User: A phenylalanine, one of three lined up along a helix, marks this site on the CdiI immunity protein domain-containing protein from Streptomyces. How does this minibinder meet it?

Target: MTAMAVSPATRQLCDAMFPDDEAASVLALLDLYTGAECERVHQAVIRLSGGRLGRLRIWLDEAKRNPETVLWFGESPSDVSQDTHTFGVEFINGFLDRHLDTPAEPTGE

Starting binder: PSMEEQSAIQEELVLQELIEKFGEDLSGVSISDILNAMAMVLKKHGEKFDPEMREIIAVVASAQ

Predicted starting complex, target first:
């Protein structure tokens, strides 16, 4: 059994986008997704995350149920204008940041 | 209103839709739940929303 769902290219993208102290956690999360279009989904989720672990968790969880939705948002589909696609990505990600990925109060000062 | 101001208004309407459905604690809300809320906002407020939101909902629904 291979434990390596994450391709070398995807690993490189992860290392470039996330801080070193989060990169291992991201790779572990991505490795749990071995479904349809695995490498495309991994890369789409990383792109949608913009380097934010909270976004990544939510988009990856969606990919487990609806990989086509994640691919549509994370790639550049030709069925709408670039402006419309950008609006959708930014609207959803902004919503995630402001309302769903609310950090707990820090235990430090 | 500018594109950014319209987006903020639309975001508030979507937020209220989700609060009505799930309460103020939105932990556990998924991308699908947000998309459904966007569709509901369009249904309730149709003519007041950007065509971009309408186009996104139509395309994403047909892709599934």
């Amino acid at each position: 059994m291979t434990a390596m769902a994450v391709s070398p290219a995807t690993r490189q993208l992860c290392d470039a986008m996330f801080p070193d102290d989060e990169a291992a956690s991201v790779l572990a999360l991505l490795d749990l997704y071995t479904g349809a279009e695995c490498e495309r989904v991994h890369q789409a989720v990383i792109r949608l995350s913009g380097g934010r672990l909270g976004r990544l968790r939510i988009w990856l969880d969606e990919a487990k149920r609806n990989p086509e939705t994640v691919l549509w948002f994370g790639e550049s589909p030709s069925d709408v204008s670039q402006d419309t696609h950008t609006f959708g990505v930014e609207f959803i990600n902004g919503f995630l940041d402001r309302h769903l990925d609310t950090p707990a109060e820090p235990t430090g000062e | 209103p500018s594109m950014e101001e319209q987006s903020a208004i639309q975001e508030e309407l979507v937020l209220q839709e989700l609060i009505e459905k799930f309460g103020e604690d939105l932990s556990g809300v998924s991308i699908s739940d947000i998309l459904n809320a966007m569709a509901m906002v369009l249904k309730k407020h149709g003519e007041k929303f950007d065509p971009e939101m309408r186009e996104i909902i139509a395309v994403v629904a047909s892709a599934q």

Expert: All structures and binding effects here are computed, and only experiments could confirm them. The three rings are target Phe87, Phe91 and Phe95. Binder helix 1 covers the latter two, helix 2 reaches target Trp59 and Glu62, and helix 3 lies across target Trp72, Phe73, Thr84 and Phe87. Each binder mutant is built on the reference, the best design so far.

User: Does the Ile34Phe, Glu52Tyr, Glu55Trp mutant retain less affinity than the starting reference?

Expert: Yes, it is predicted to retain less. Binder Phe34 adds target Phe91 and Ile92 to its Phe95 contact, Tyr52 keeps its partners, and Trp55 adds target Asp79. However, binder Val60 loses target Trp72, so the combined bulk may disturb how helix 3 sits.

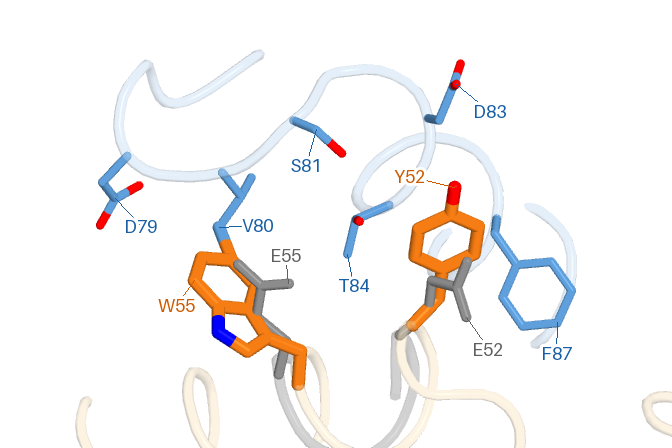
Glu55Trp and Glu52Tyr near target Val80, Thr84 and Phe87, with old side chains gray, new ones orange and target residues blue. Dashes in these pictures mark polar contacts in a single prediction; the discussion ignores those that don't recur across predictions.

User: Explain whether Gln10Glu, Leu15Tyr and Glu55Lys together gain or lose affinity.

Expert: Neither; predicted affinity is about conserved. Binder position 10 still meets target Phe91, and position 15 target Phe95 and His99. Binder Lys55 gives up target Val80, while binder Glu52 gains a hydrogen bond to target Thr84. A tie leaves the reference unchanged.

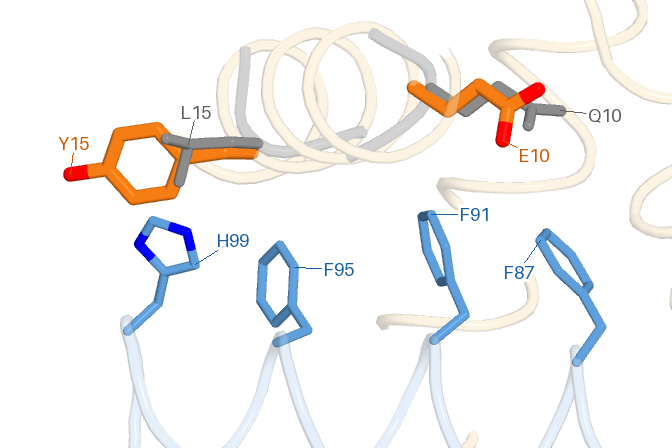
Leu15Tyr and Gln10Glu beside target Phe91, Phe95 and His99.

User: Determine whether the Ile31Arg, Met53Tyr, Gln64Thr mutant retains, exceeds or falls short of the reference's binding.

Expert: It falls far short in the prediction. The mutant cannot be placed reliably, so its contacts are unknown. Binder Ile31 normally nestles among target Ile58, Trp59, Glu62 and Leu96. A long, charged arginine plausibly suits that largely hydrophobic patch poorly, though its effect is not isolated.

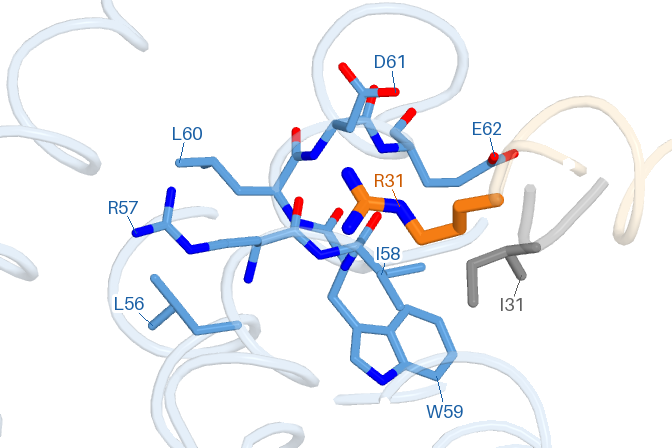
Ile31Arg laid onto the reference pose, near target Ile58, Trp59 and Glu62.

User: Say whether Val14Leu hurts or helps binding.

Expert: Neither, as modelled. The longer helix 1 side chain touches the same target rings, Phe91 and Phe95. Elsewhere, binder Asp50 picks up target Phe87, while binder Ile56 loses target Phe87 and Gly88.

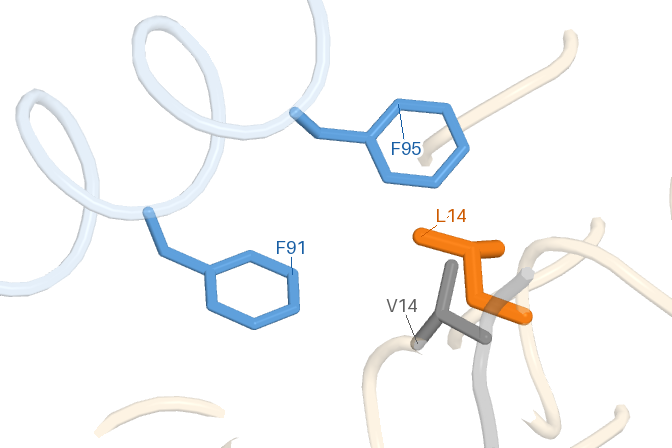
Val14Leu against target Phe91 and Phe95.

User: Does Leu15Tyr alone retain less affinity?

Expert: No, computed affinity is about the same. Tyrosine rests on target Phe95 and His99 as leucine does, and its hydroxyl finds no hydrogen bond to the target in this pose.

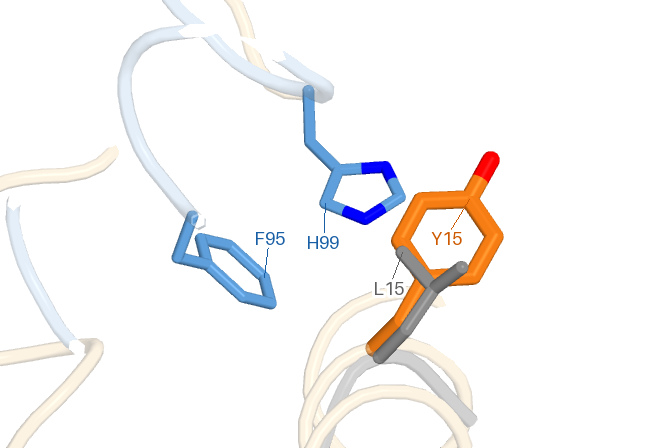
Leu15Tyr against target Phe95 and His99.

User: Is affinity gained or lost with Ser7Lys, Gln10Glu and Leu15Tyr?

Expert: Neither; it is expected to hold. Binder Ser7 only grazes target Phe91, whereas the longer lysine lies against target Phe87, as does binder Asp50. The other two positions keep their partners, and the added contacts bring no evident benefit.

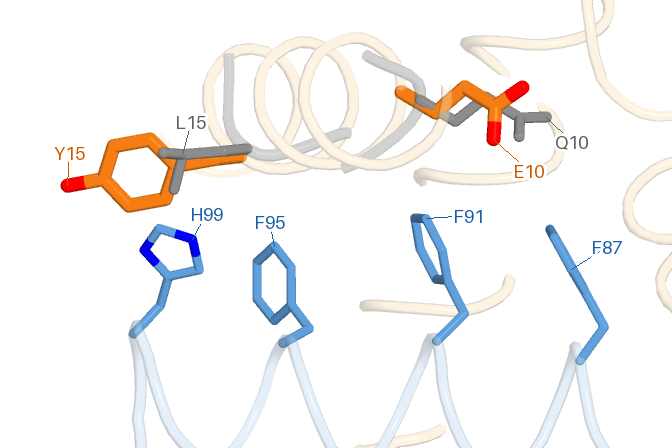
Leu15Tyr and Gln10Glu with target Phe87, Phe91, Phe95 and His99.

User: Does Glu52Gln match, exceed or fall short of the reference?

Expert: It matches the reference's predicted binding. Both side chains lean from helix 3 onto target Thr84 and Phe87, suggesting that the negative charge matters little here.

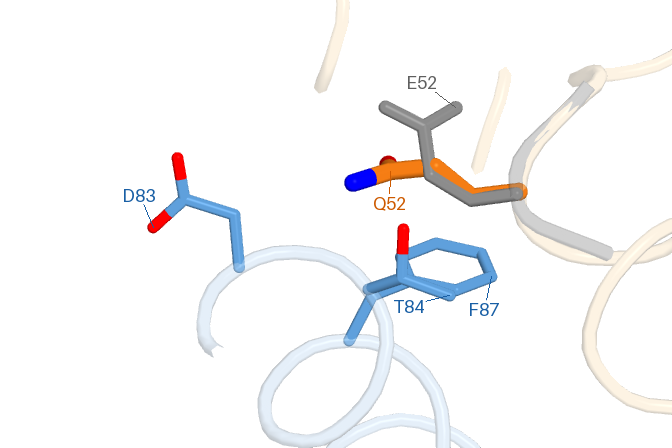
Glu52Gln near target Asp83, Thr84 and Phe87.

User: Do Leu18Gln, Leu26Phe and Ser30Phe hurt or help?

Expert: Neither, by prediction, although the pose shifts. Binder positions 18 and 26 let go of target Phe95 and Leu100 respectively, while Phe30 in the loop settles against target Arg65. Binder Glu11 loses its aromatic contacts and its salt bridge to target Arg98, but binder Glu12 and Leu15 reach target Phe87, perhaps compensating.

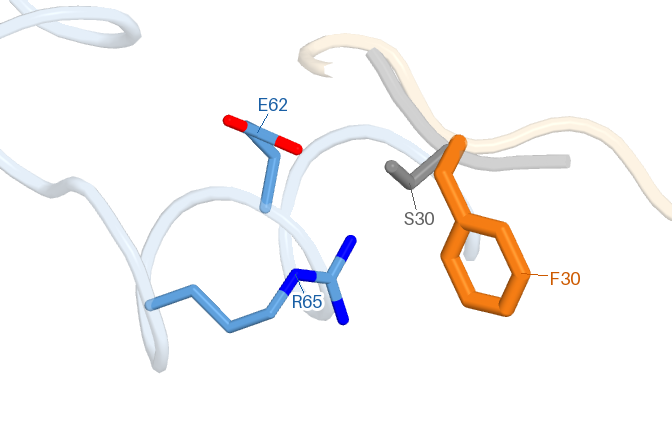
Ser30Phe beside target Glu62 and Arg65.

User: Does Ile31Leu retain less affinity?

Expert: No, modelled affinity stays level. Leucine keeps target Ile58, Trp59, Glu62 and Leu96 as neighbours, consistent with a patch that accepts similarly sized aliphatic side chains.

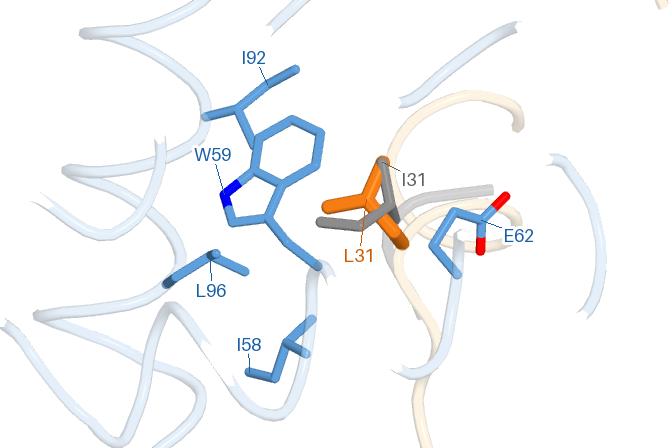
Ile31Leu among target Ile58, Trp59, Glu62 and Leu96.

User: Explain whether Ser7Asn gains or loses affinity.

Expert: Neither; computed affinity is conserved. Serine skims target Phe91, and asparagine skims both Phe87 and Phe91, so these small polar residues remain peripheral.

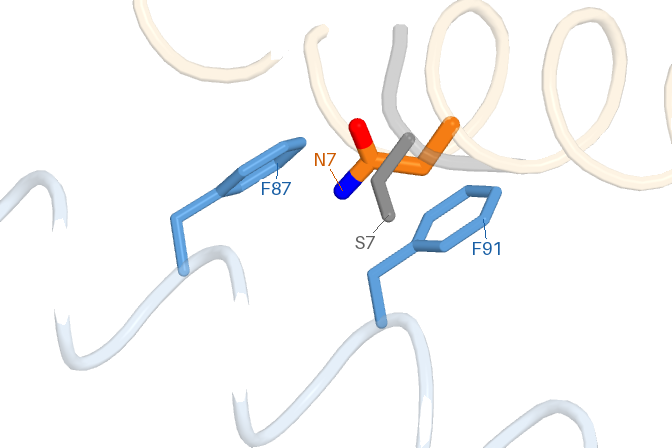
Ser7Asn near target Phe87 and Phe91.

User: Does the Ser30Arg, Glu52Tyr, Met53Tyr mutant retain, exceed or fall short of the reference's binding?

Expert: It is predicted to retain it. The tyrosines keep their positions' contacts, and Tyr52 adds target Asp83. Binder Arg30 approaches the like charge of target Arg65, and binder Ser32 loses side-chain hydrogen bonds to target Glu62 and Asn66, so gains and losses may cancel. Tolerance of Met53Tyr here strengthens the suspicion against Ile31Arg.

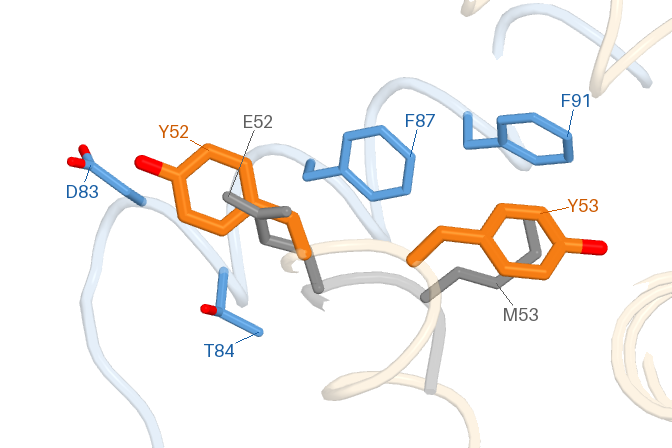
Glu52Tyr and Met53Tyr by target Asp83, Thr84, Phe87 and Phe91.

User: Say whether Glu55Lys alone hurts or helps.

Expert: Neither, as computed. Lysine leaves target Val80 and only brushes Thr84. Binder Glu52 gains a hydrogen bond to that threonine, possibly offsetting the lost packing.

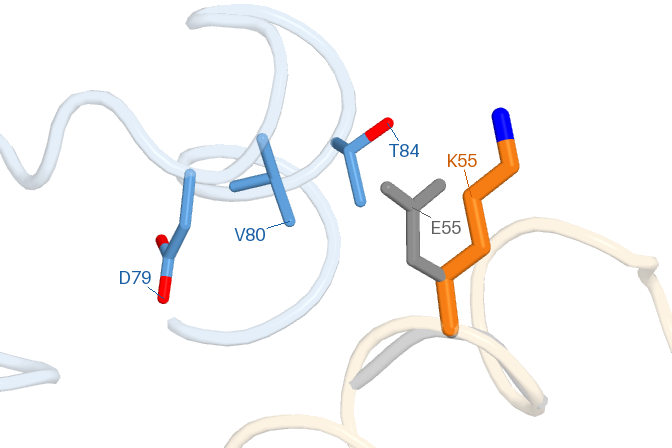
Glu55Lys near target Asp79, Val80 and Thr84.

User: Does the Glu52Met, Met53Phe, Gln64Glu mutant hold less affinity?

Expert: No, it is expected to hold about the same. Binder Met52 adds target Asp83, Phe53 keeps target Phe87 and Phe91, and the binder's terminal residue still has no lasting contact. Binder Ile56 loses target Phe73 and Phe87, so packing seems merely redistributed.

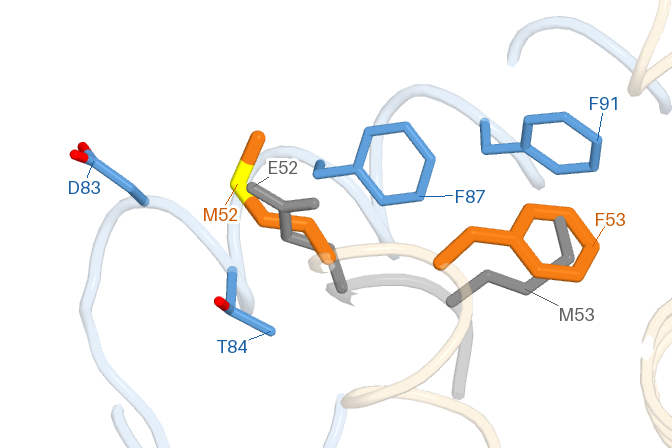
Glu52Met and Met53Phe by target Asp83, Thr84, Phe87 and Phe91.

User: Does Ile56Leu gain or lose affinity?

Expert: Neither; predicted affinity is conserved. From helix 3, leucine keeps target Trp72, Phe73 and Gly88 but drops Thr84 and Phe87. Isoleucine's exact shape appears dispensable.

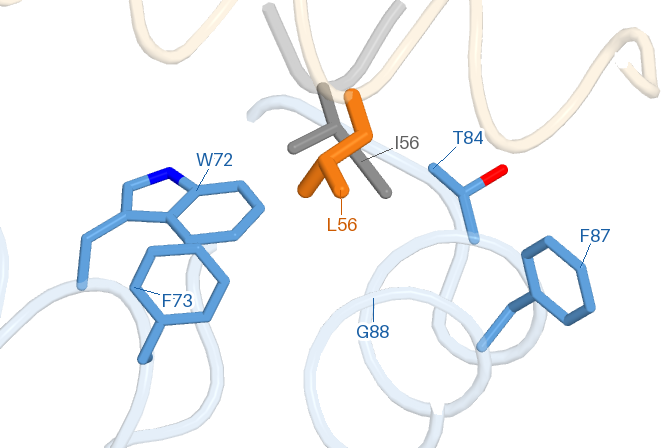
Ile56Leu among target Trp72, Phe73, Thr84, Phe87 and Gly88.

User: Determine whether the Glu11Leu, Ile31Leu, Val60Ala mutant retains, exceeds or falls short of the reference's binding.

Expert: Its modelled binding falls far short. Binder Leu11 cannot form glutamate's salt bridge to target Arg98 or hydrogen bond to His99. The small Ala60 loses target Trp72, and binder Leu31 loses target Ile58 and Leu96. Since Ile31Leu alone is tolerated, the other mutations or the combination are likelier causes.

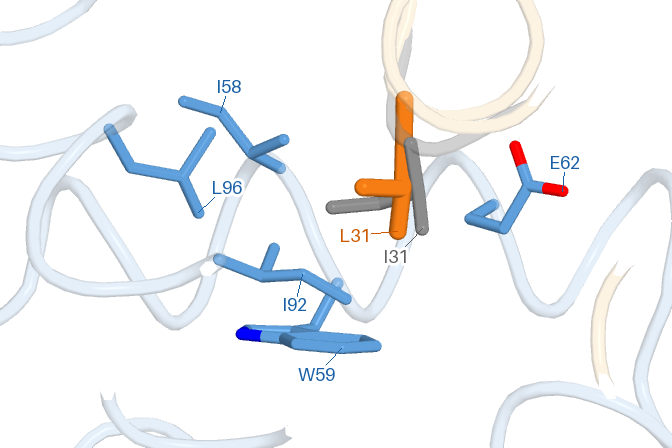
Ile31Leu with target Ile58, Trp59, Glu62 and Leu96.

User: Do Val14Leu, Leu15Tyr and Ile56Asn together hurt or help?

Expert: They help predicted binding, and this mutant becomes the reference. The pose shifts, and binder Asn56 leaves target Trp72 and Phe73 while hydrogen bonding to Thr84. Binder Tyr15 now hydrogen bonds to the backbone of target Phe91 and lies against Phe91, Gly94, Phe95 and Arg98, while binder Leu14 keeps only target Phe91. Binder Glu12 takes over from Glu11 in the salt bridge to target Arg98.

Val14Leu and Leu15Tyr are each neutral alone, but Ile56Asn is not tested singly, so the credit belongs to the combination.

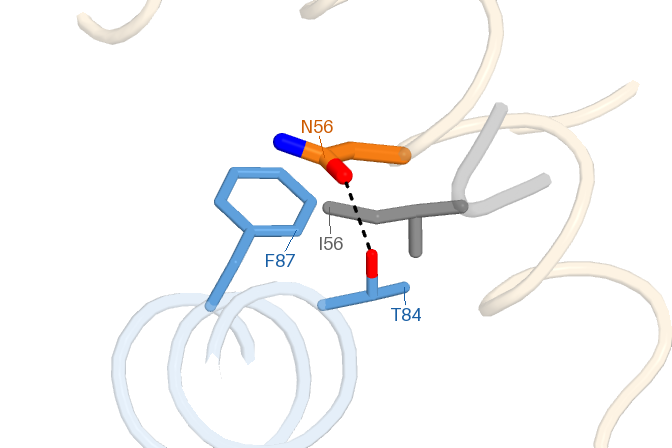
Ile56Asn near target Thr84 and Phe87, with the old binder laid onto the new pose.

User: Does adding Phe22Leu leave less affinity than this new reference has?

Expert: No, the mutant is predicted to hold more, and the mutation is kept. Leucine in helix 1 meets target Phe95 just as phenylalanine does. Binder Glu11 gains target Phe87, and binder Met38 loses target Phe91. The smaller side chain may fit more easily, but the contacts do not clearly explain the gain.

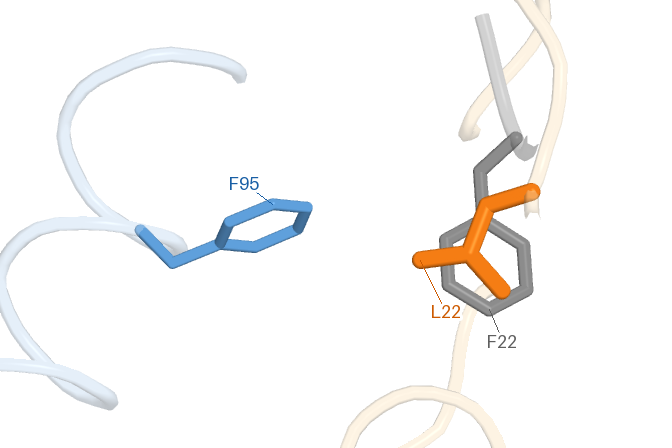
Phe22Leu against target Phe95.

User: Which design comes out best overall?

Expert: The one carrying Val14Leu, Leu15Tyr, Phe22Leu and Ile56Asn. Its predicted binding is far better than the starting binder's, and its interface is modelled with confidence.

Final binder: PSMEEQSAIQEELLYQELIEKLGEDLSGVSISDILNAMAMVLKKHGEKFDPEMRENIAVVASAQ

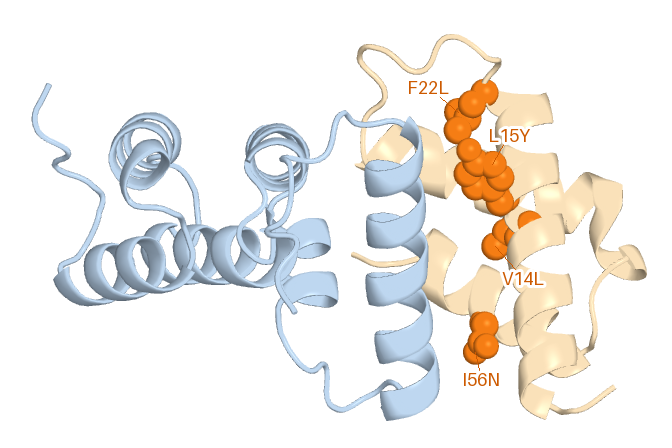
The final complex, with the target pale blue, the binder pale orange and side chains that differ from the start as orange spheres.

User: What does this target want from a binder?

Expert: The predictions favor hydrophobic cover for its aromatic rings. Binder Leu14, Tyr15, Leu18, Ile19, Leu22, Leu26 and Ile34 cover target Phe91 and Phe95, with leucine preferred to phenylalanine at position 22. Binder Leu35, Met53, Val59, Val60 and Ala63 cover target Trp72, Phe73 and Phe87, and an aliphatic residue at binder position 31 suits the patch around target Trp59.

They also favor matched polar partners: a binder glutamate for target Arg98, binder Ser32 for target Glu62 and Asn66, and, alongside Leu14 and Tyr15, binder Asn56 for target Thr84.

They disfavor the combinations that put arginine at binder position 31, remove Glu11 while shrinking Val60, or load positions 34, 52 and 55 with aromatics. Extra bulk or extra contacts alone do not reliably improve predicted binding.